The binder covers a largely hydrophobic surface on a bacterial Bro-N domain-containing protein, formed by several helices, the loops beside them and part of a strand, with charged residues around its edges.

Target sequence: MNALKIFNHATFGNVRAVDRGGQPWFVAKDVCDCLDIRTNDAANSLDEDEKGYESIVSLGGAQQTLIISEPGLYSLILRSRKPDAKAFKRWLVHEVPRPEAGSAGPTAGRRCRSPCLQELDG

Starting binder, two helices joined by a loop: SSSSKLRQQLAEYVFQFLSLFRQLRRKMKKIKKSGVKSARAIKAIEALIREIEKLFKKIMKLMKELQKEEEEERRRRNQ

Here is the predicted structure of the unmutated complex.
């Protein structure tokens, strides 16, 4: 019987974990939601021994759920685009609505990607 | 052992990093949706960014220390 363990920390929120061979493995969706990346993108970036599937029971029933190892979690953190104050100020000017000459704005016609963050809307 | 304590500290920093990163994203999305660029909101985000940068540096330092401690422990056992 696989028991879900919620790793609770005052500042972390809930990241679900399961015990697999005496080691913690983390639900990929919970990590990816924090990092604002797509779960499929995270899976594609990880080695086969850093990912796996576990049957996790939720309100919708038992579901095969992607899990990642502790080294996989650290790998995702190291690869993540870290926020940068300079990039934030540039993002503020280009991505937040501003008065323009009425041409397709930076966000209306094409997205202006933030260099230090995942795309905020999606 | 000392590597066990480093792993525990690393895990705590990593989960703090994830939480702060999520908070940052939520605040930036709120500004973009509302268009309100108050000085207070901008400074809160800038403070979050600084905390995340500090935390990432701690994570990198701990990872290097953990690698060193594990290598040193392995070397001692092989003697």
């Amino acid at each position: 019987m696989n028991a879900l363990k919620i790793f609770n920390h005052a500042t972390f929120g809930n990241v679900r974990a399961v015990d697999r061979g005496g080691q913690p493995w983390f639900v990929a969706k919970d990590v990816c939601d924090c990092l604002d990346i797509r779960t499929n993108d995270a899976a594609n970036s990880l080695d086969e021994d850093e990912k796996g599937y576990e049957s996790i029971v939720s309100l919708g029933g038992a579901q095969q759920t992607l899990i990642i190892s502790e080294p996989g979690l650290y790998s995702l953190i190291l690869r993540s685009r870290k926020p940068d104050a300079k990039a934030f100020k540039r993002w503020l000017v280009h991505e937040v609505p501003r008065p323009e000459a009425g041409s397709a704005g930076p966000t209306a016609g094409r997205r202006c990607r933030s260099p230090c963050l995942q795309e905020l809307d999606g | 052992s000392s590597s066990s304590k480093l792993r525990q500290q690393l895990a705590e920093y990593v989960f703090q990093f994830l939480s702060l990163f999520r908070q940052l994203r939520r605040k930036m999305k709120k500004i973009k949706k509302s268009g309100v660029k108050s000085a207070r909101a901008i400074k809160a985000i800038e403070a979050l960014i600084r905390e995340i940068e500090k935390l990432f540096k701690k994570i990198m330092k701990l990872m290097k220390e953990l690698q060193k401690e594990e290598e040193e422990e392995r070397r001692r056992r092989n003697q």

All structures here are computed, and every effect on binding comes from calculation rather than experiment. Each design is compared with the parent, the best design up to that point. Edits always refer to the binder.

Briefly: what do Q16N and R22K together do to predicted binding?

Result: Essentially nothing. In the binder's first helix, Gln16 rests against target Phe12 and Arg22 against target Cys34. The shorter Asn makes no lasting contact and Lys only grazes Cys34, suggesting that neither original contact matters much.

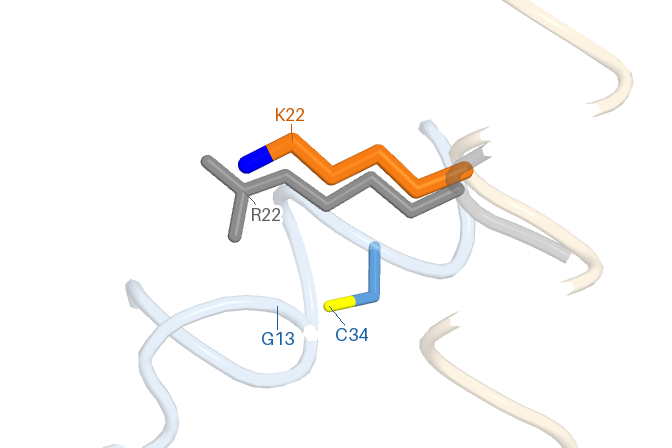
R22K near target Gly13 and Cys34, with the old side chain gray, the new one orange and target residues blue. The close-ups each come from a single predicted structure, whose polar contacts are dashed; only those that persist from model to model count as bonds in the text.

Claim: the R22K variant and the parent are predicted to bind about equally. True or false?

Result: True. Lys keeps the positive charge but only brushes target Asn14 and Cys34. Elsewhere, binder Arg25 gains a hydrogen bond to the backbone of target Asp33, and binder Phe15 loses target Phe7. The parent stays.

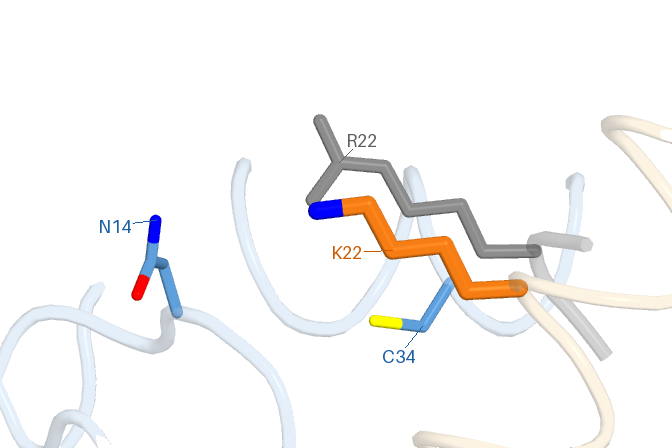
R22K beside target Asn14 and Cys34.

Describe the change in predicted affinity resulting from L18I with G35S.

Result: It falls sharply, and no reliable pose emerges. Binder Leu18 sits against target Cys34, Leu35 and Ile77, while Gly35, in the binder's loop, skims target Val96. Ile branches nearer the backbone and may fit poorly, or Ser may restrict the loop; the two effects cannot be separated.

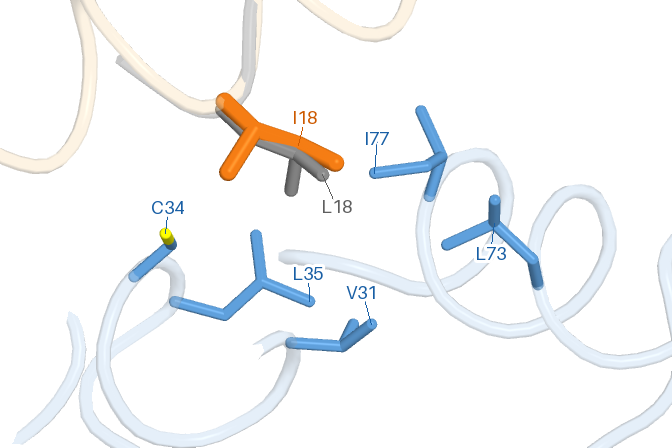
L18I, laid onto the parent's pose, among target Cys34, Leu35 and Ile77.

Briefly: how does M28L affect modelled binding?

Result: It impairs it. Met28, in the binder's first helix, reaches target Phe88, Trp91 and Leu117. Leu keeps both aromatic partners but loses Leu117, so the longer, more flexible Met probably fills this space better.

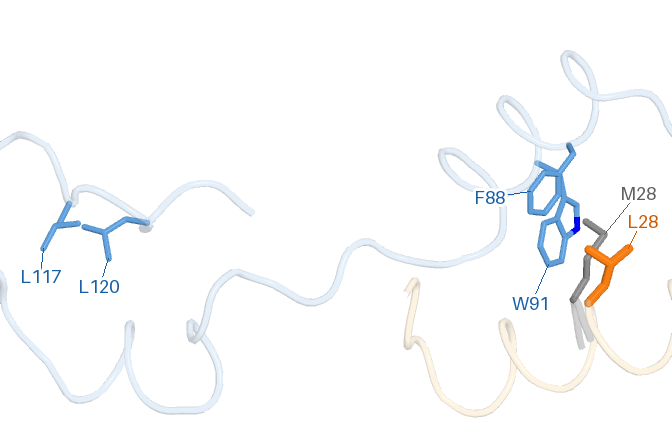
M28L with target Phe88, Trp91 and Leu117.

Claim: the K37D variant matches the parent in predicted binding. True or false?

Result: False; it is predicted to bind far worse, with no dependable pose. Lys37, in the binder's loop, lies against target Leu92 and Val96. Asp probably suffers from lacking that long hydrocarbon stem and bringing a negative charge close to hydrophobic residues.

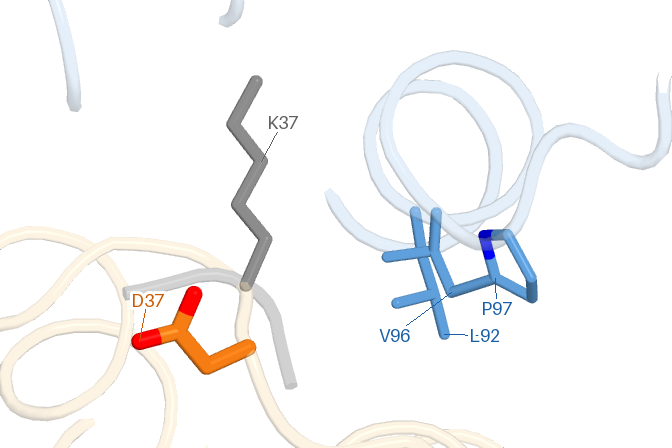
K37D near target Leu92, Val96 and Pro97.

Describe what E46K does to predicted affinity.

Result: It falls. At this position in the binder's second helix, Glu and Lys both touch target Phe88, although binder Leu18 loses target Ile77 in the variant. The reversed charge may be unwelcome near target Lys89, but the contacts do not establish this.

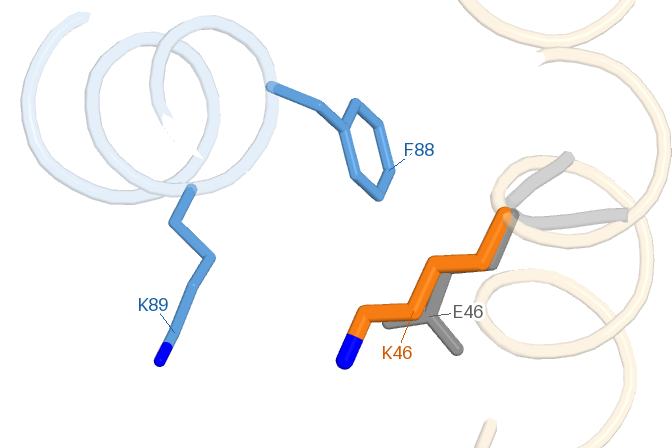
E46K beside target Phe88 and Lys89.

Briefly: what do F17L and E53A together mean for predicted binding?

Result: They impair it severely, leaving the pose uncertain. Binder Phe17 leans on target Ile77, and binder Glu53 lies near the like-charged target Asp84. Removing that repulsion would ordinarily help, which casts suspicion on the lost aromatic ring, though neither edit is tested alone.

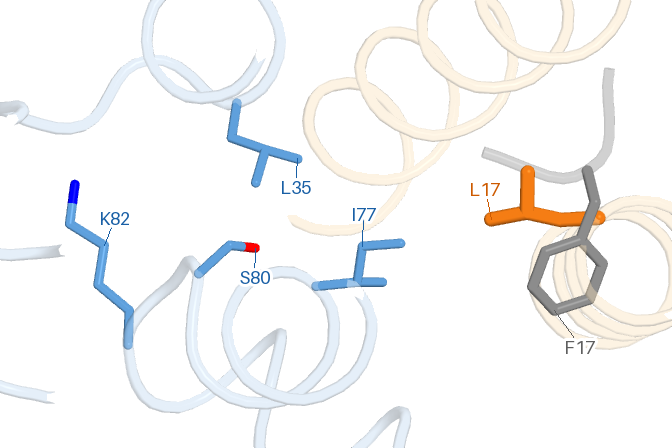
F17L near target Leu35, Ile77 and Lys82.

Claim: A11D leaves predicted binding about the same. True or false?

Result: False; the variant fares far worse and has no trustworthy pose. Ala11, in the binder's first helix, only just reaches target Tyr74. Asp would put a poorly solvated negative charge near that ring and target Glu70, a plausible cause.

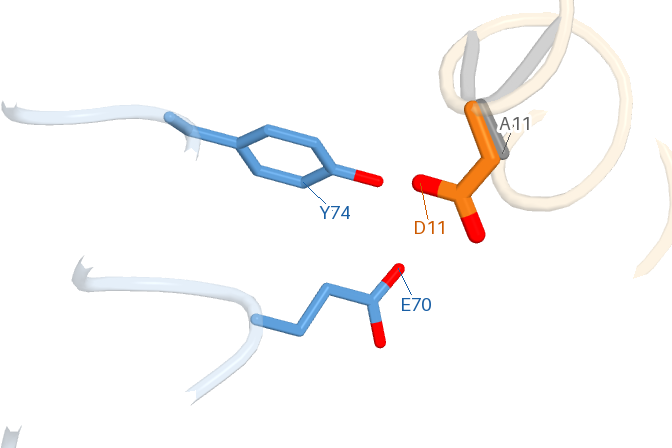
A11D, laid onto the parent's pose, near target Glu70 and Tyr74.

Describe the change in predicted affinity resulting from R25F.

Result: It drops steeply, and the binder cannot be placed with confidence. Binder Arg25 lies against target Asp36 and forms a salt bridge with it. Phe offers neither charge nor side-chain hydrogen bonds, which likely makes it a poor partner for this acidic edge.

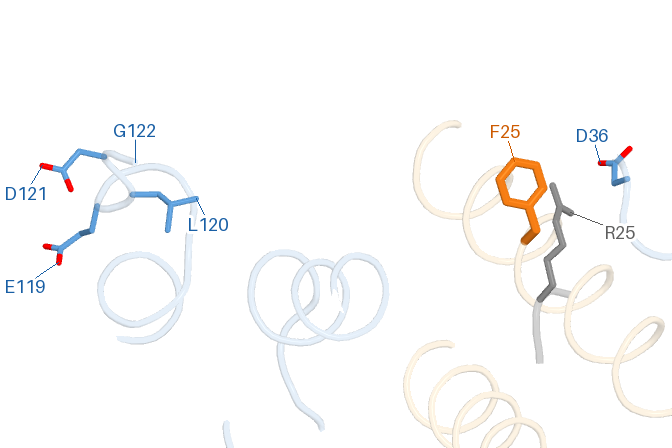
R25F near target Asp36, Glu119 and Asp121.

Briefly: how do A11M and L24T together affect predicted binding?

Result: They improve it greatly, and this design becomes the parent. Where binder Ala11 grazed target Tyr74, Met reaches target Phe12, Phe26 and Glu70. Binder Thr24 gives up the contact Leu made with target Pro83, while binder Phe21 gains target Lys82 and binder Arg25 bonds to the backbone of target Asp33. Filling space with an uncharged side chain at position 11 is an attractive explanation, but the credit belongs to the pair.

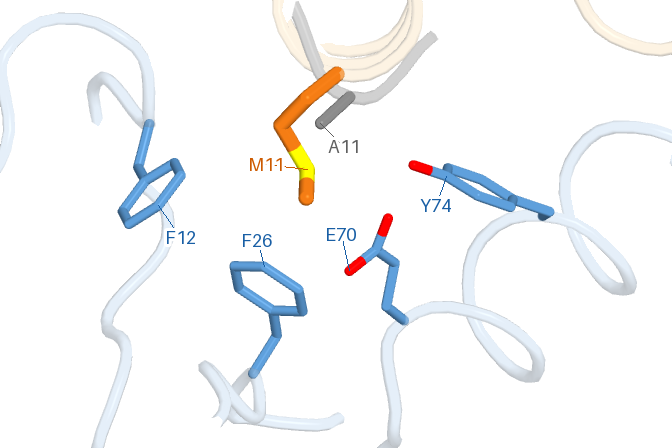
A11M among target Phe12, Phe26, Glu70 and Tyr74.

Claim: the F21M variant and the new parent are predicted to bind about equally. True or false?

Result: False; the variant's predicted binding is better, and F21M is carried forward. Binder Phe21 touches target Leu35, Lys82, Pro83 and Leu117, whereas Met keeps only Leu35 and Pro83. Binder Met11 also loses target Phe12. These losses do not explain the gain; perhaps a flexible chain settles here more easily than a rigid ring.

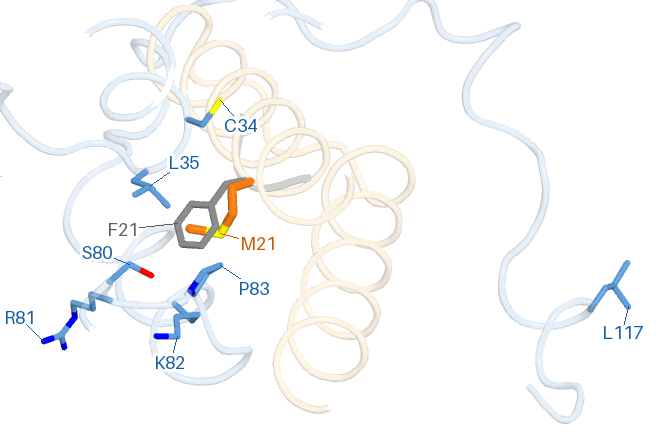
F21M with target Leu35, Lys82, Pro83 and Leu117.

Describe how predicted affinity responds to F15M with I59V.

Result: It holds steady, so the parent stays. Binder Phe15 nestles among target Thr11, Phe12, Val15, Phe26 and Leu73, and Met retains just Val15 and Phe26. Neither Ile nor Val at binder position 59 keeps contact with the target. A new salt bridge from binder Arg22 to target Asp33 might offset some lost packing.

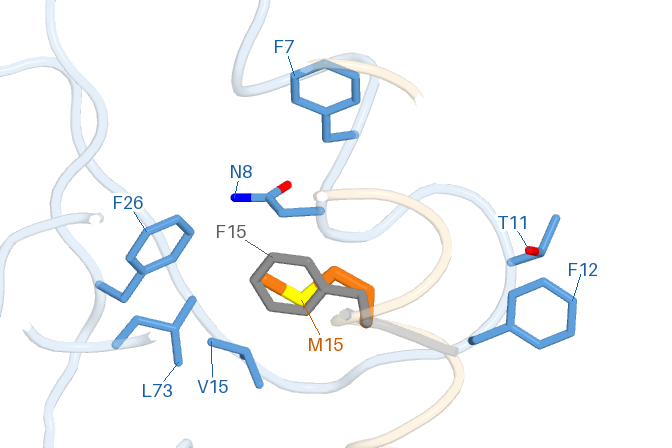
F15M among target Thr11, Phe12, Val15, Phe26 and Leu73.

Briefly: what does F56Q do to modelled binding?

Result: It impairs it. Phe56, in the binder's second helix, covers target Ile77, Leu78 and Lys82. The polar Gln keeps only Lys82, presumably leaving the two hydrophobic residues less well covered.

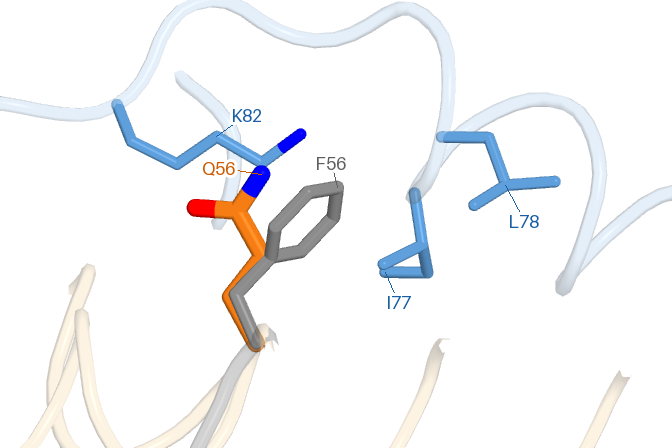
F56Q beside target Ile77, Leu78 and Lys82.

Claim: F15M alone leaves predicted binding about the same. True or false?

Result: True. Met again holds target Val15 and Phe26 while releasing Thr11, Phe12 and Leu73. No new salt bridge appears, so a hydrophobic side chain on the remaining pair seems sufficient. The edit is not kept.

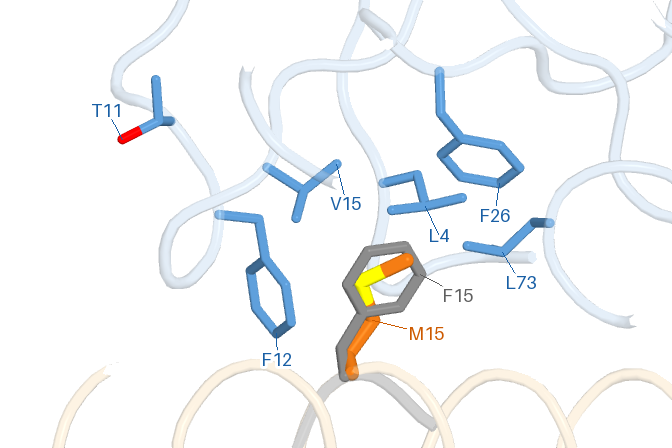
F15M near target Phe12, Val15, Phe26 and Leu73.

Describe the change in predicted affinity when F15M and F56Q are combined.

Result: It holds steady, and the parent stays. Binder Gln56 still loses target Ile77 and Leu78, but binder Met15 now retains target Thr11 and Phe12 alongside Val15 and Phe26, and binder Met11 regains target Phe12. This packing may compensate, though that is uncertain; the effects of single edits need not add up.

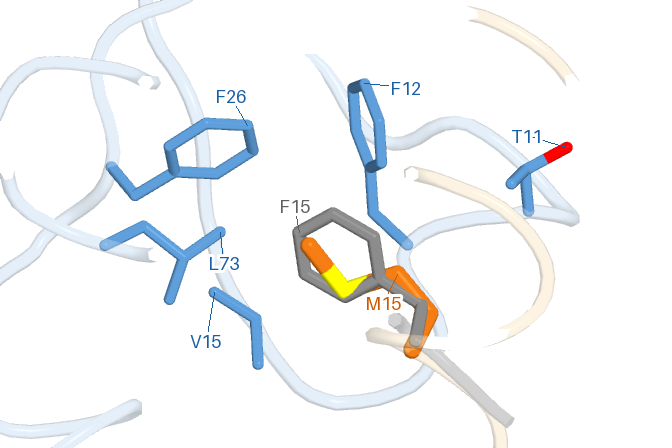
F15M with target Thr11, Phe12, Val15 and Phe26.

Briefly: how do K37R and F56Q together affect predicted binding?

Result: They impair it. Binder Lys37 hydrogen-bonds to the backbone of target Leu92 and lies against Leu92 and Val96. Arg adds a backbone bond to Val96, but loses the packing on Leu92 and approaches the like-charged target Arg98. Binder Gln56 again keeps only target Lys82, and since F56Q is unfavorable alone, Arg cannot be singled out.

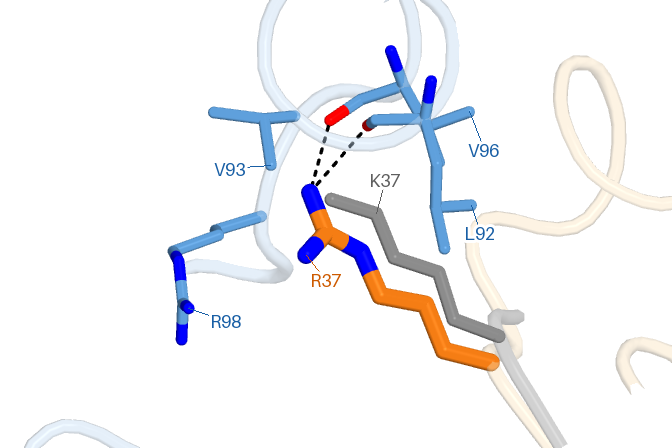
K37R near target Leu92, Val96 and Arg98.

Claim: the R22L variant and the parent have similar predicted affinity. True or false?

Result: True, and the parent stays. Binder Arg22 touches target Asn14 and Cys34; Leu keeps Cys34, while binder Ile31 gains target Trp91. Positive charge appears dispensable at position 22.

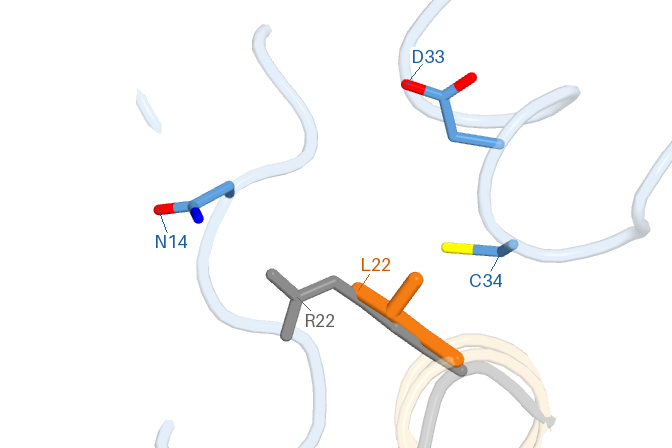
R22L beside target Asn14, Asp33 and Cys34.

Describe the change in predicted affinity resulting from E53D with F56Q.

Result: It falls. Binder Glu53 has no lasting target contact in this parent, and Asp only brushes target Lys82. Binder Gln56 once more gives up target Ile77 and Leu78, which could account for the whole decline.

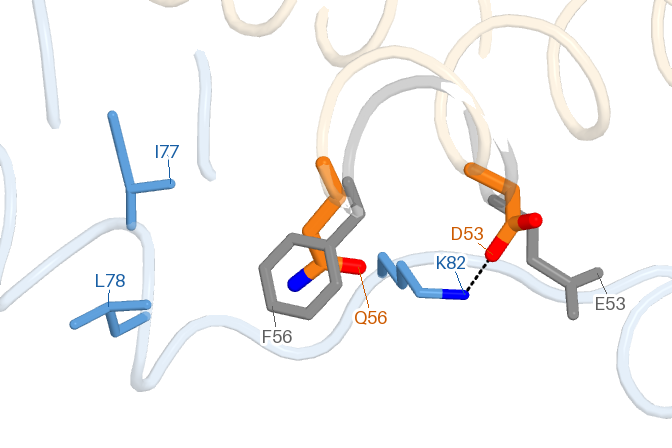
F56Q and E53D with target Ile77, Leu78 and Lys82.

Briefly: what does R22P do to predicted binding?

Result: It has no clear effect, and is not kept. Pro retains target Cys34 but loses Asn14. Binder Arg25 gains a bond to the Cys34 backbone, and binder Phe17 loses target Lys82. Proline usually disrupts helices, so this computed tolerance deserves caution.

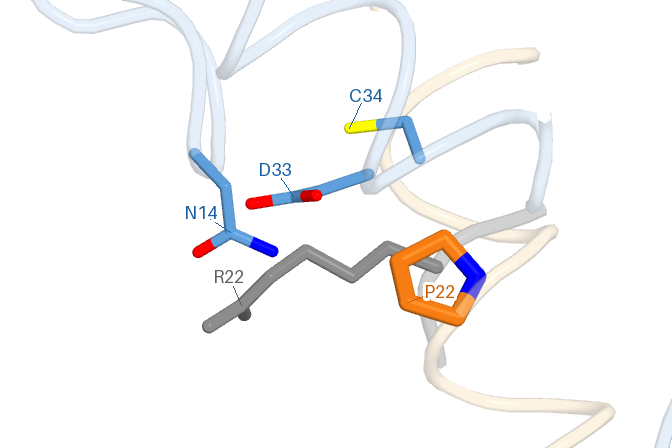
R22P beside target Asn14, Asp33 and Cys34.

The best design overall carries A11M, L24T and F21M. It has a confidently modelled interface and is predicted to bind far better than the start.

Its sequence: SSSSKLRQQLMEYVFQFLSLMRQTRRKMKKIKKSGVKSARAIKAIEALIREIEKLFKKIMKLMKELQKEEEEERRRRNQ

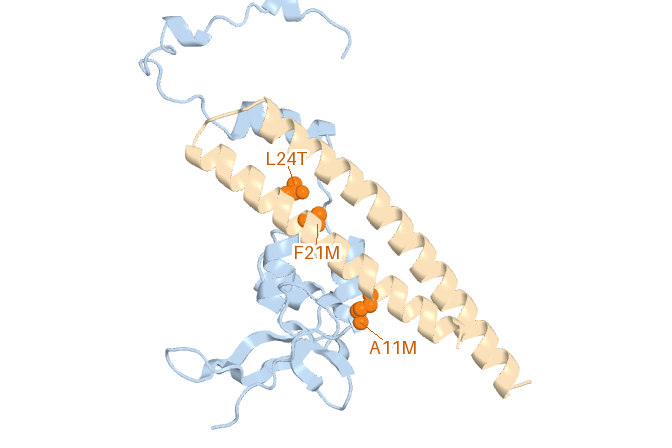
The final complex, with the target pale blue, the binder pale orange and the side chains that differ from the start as orange spheres.

Against this target, the predictions favor a long hydrophobic face with well-placed charges at its rim. On the binder's first helix, they prefer Met11 toward target Phe26 and Glu70 (tested together with Thr24), Met21 on target Leu35 and Pro83, and Met28 on target Phe88 and Trp91. Binder position 15 accepts Phe or Met. Binder Phe17 and Leu18, both on target Ile77, look worth keeping, although each is changed only as part of a pair. On the second helix, Phe56 is the safer cover for target Ile77 and Leu78.

At the rim, the predictions favor binder Arg25 by target Asp33 and Asp36, binder Lys37 along target Leu92 and Val96, and binder Glu46 by target Phe88. Binder position 22 is permissive. They argue against Asp at binder positions 11 and 37, Phe at 25, Leu at 28, Lys at 46 and, in most settings tried, Gln at 56.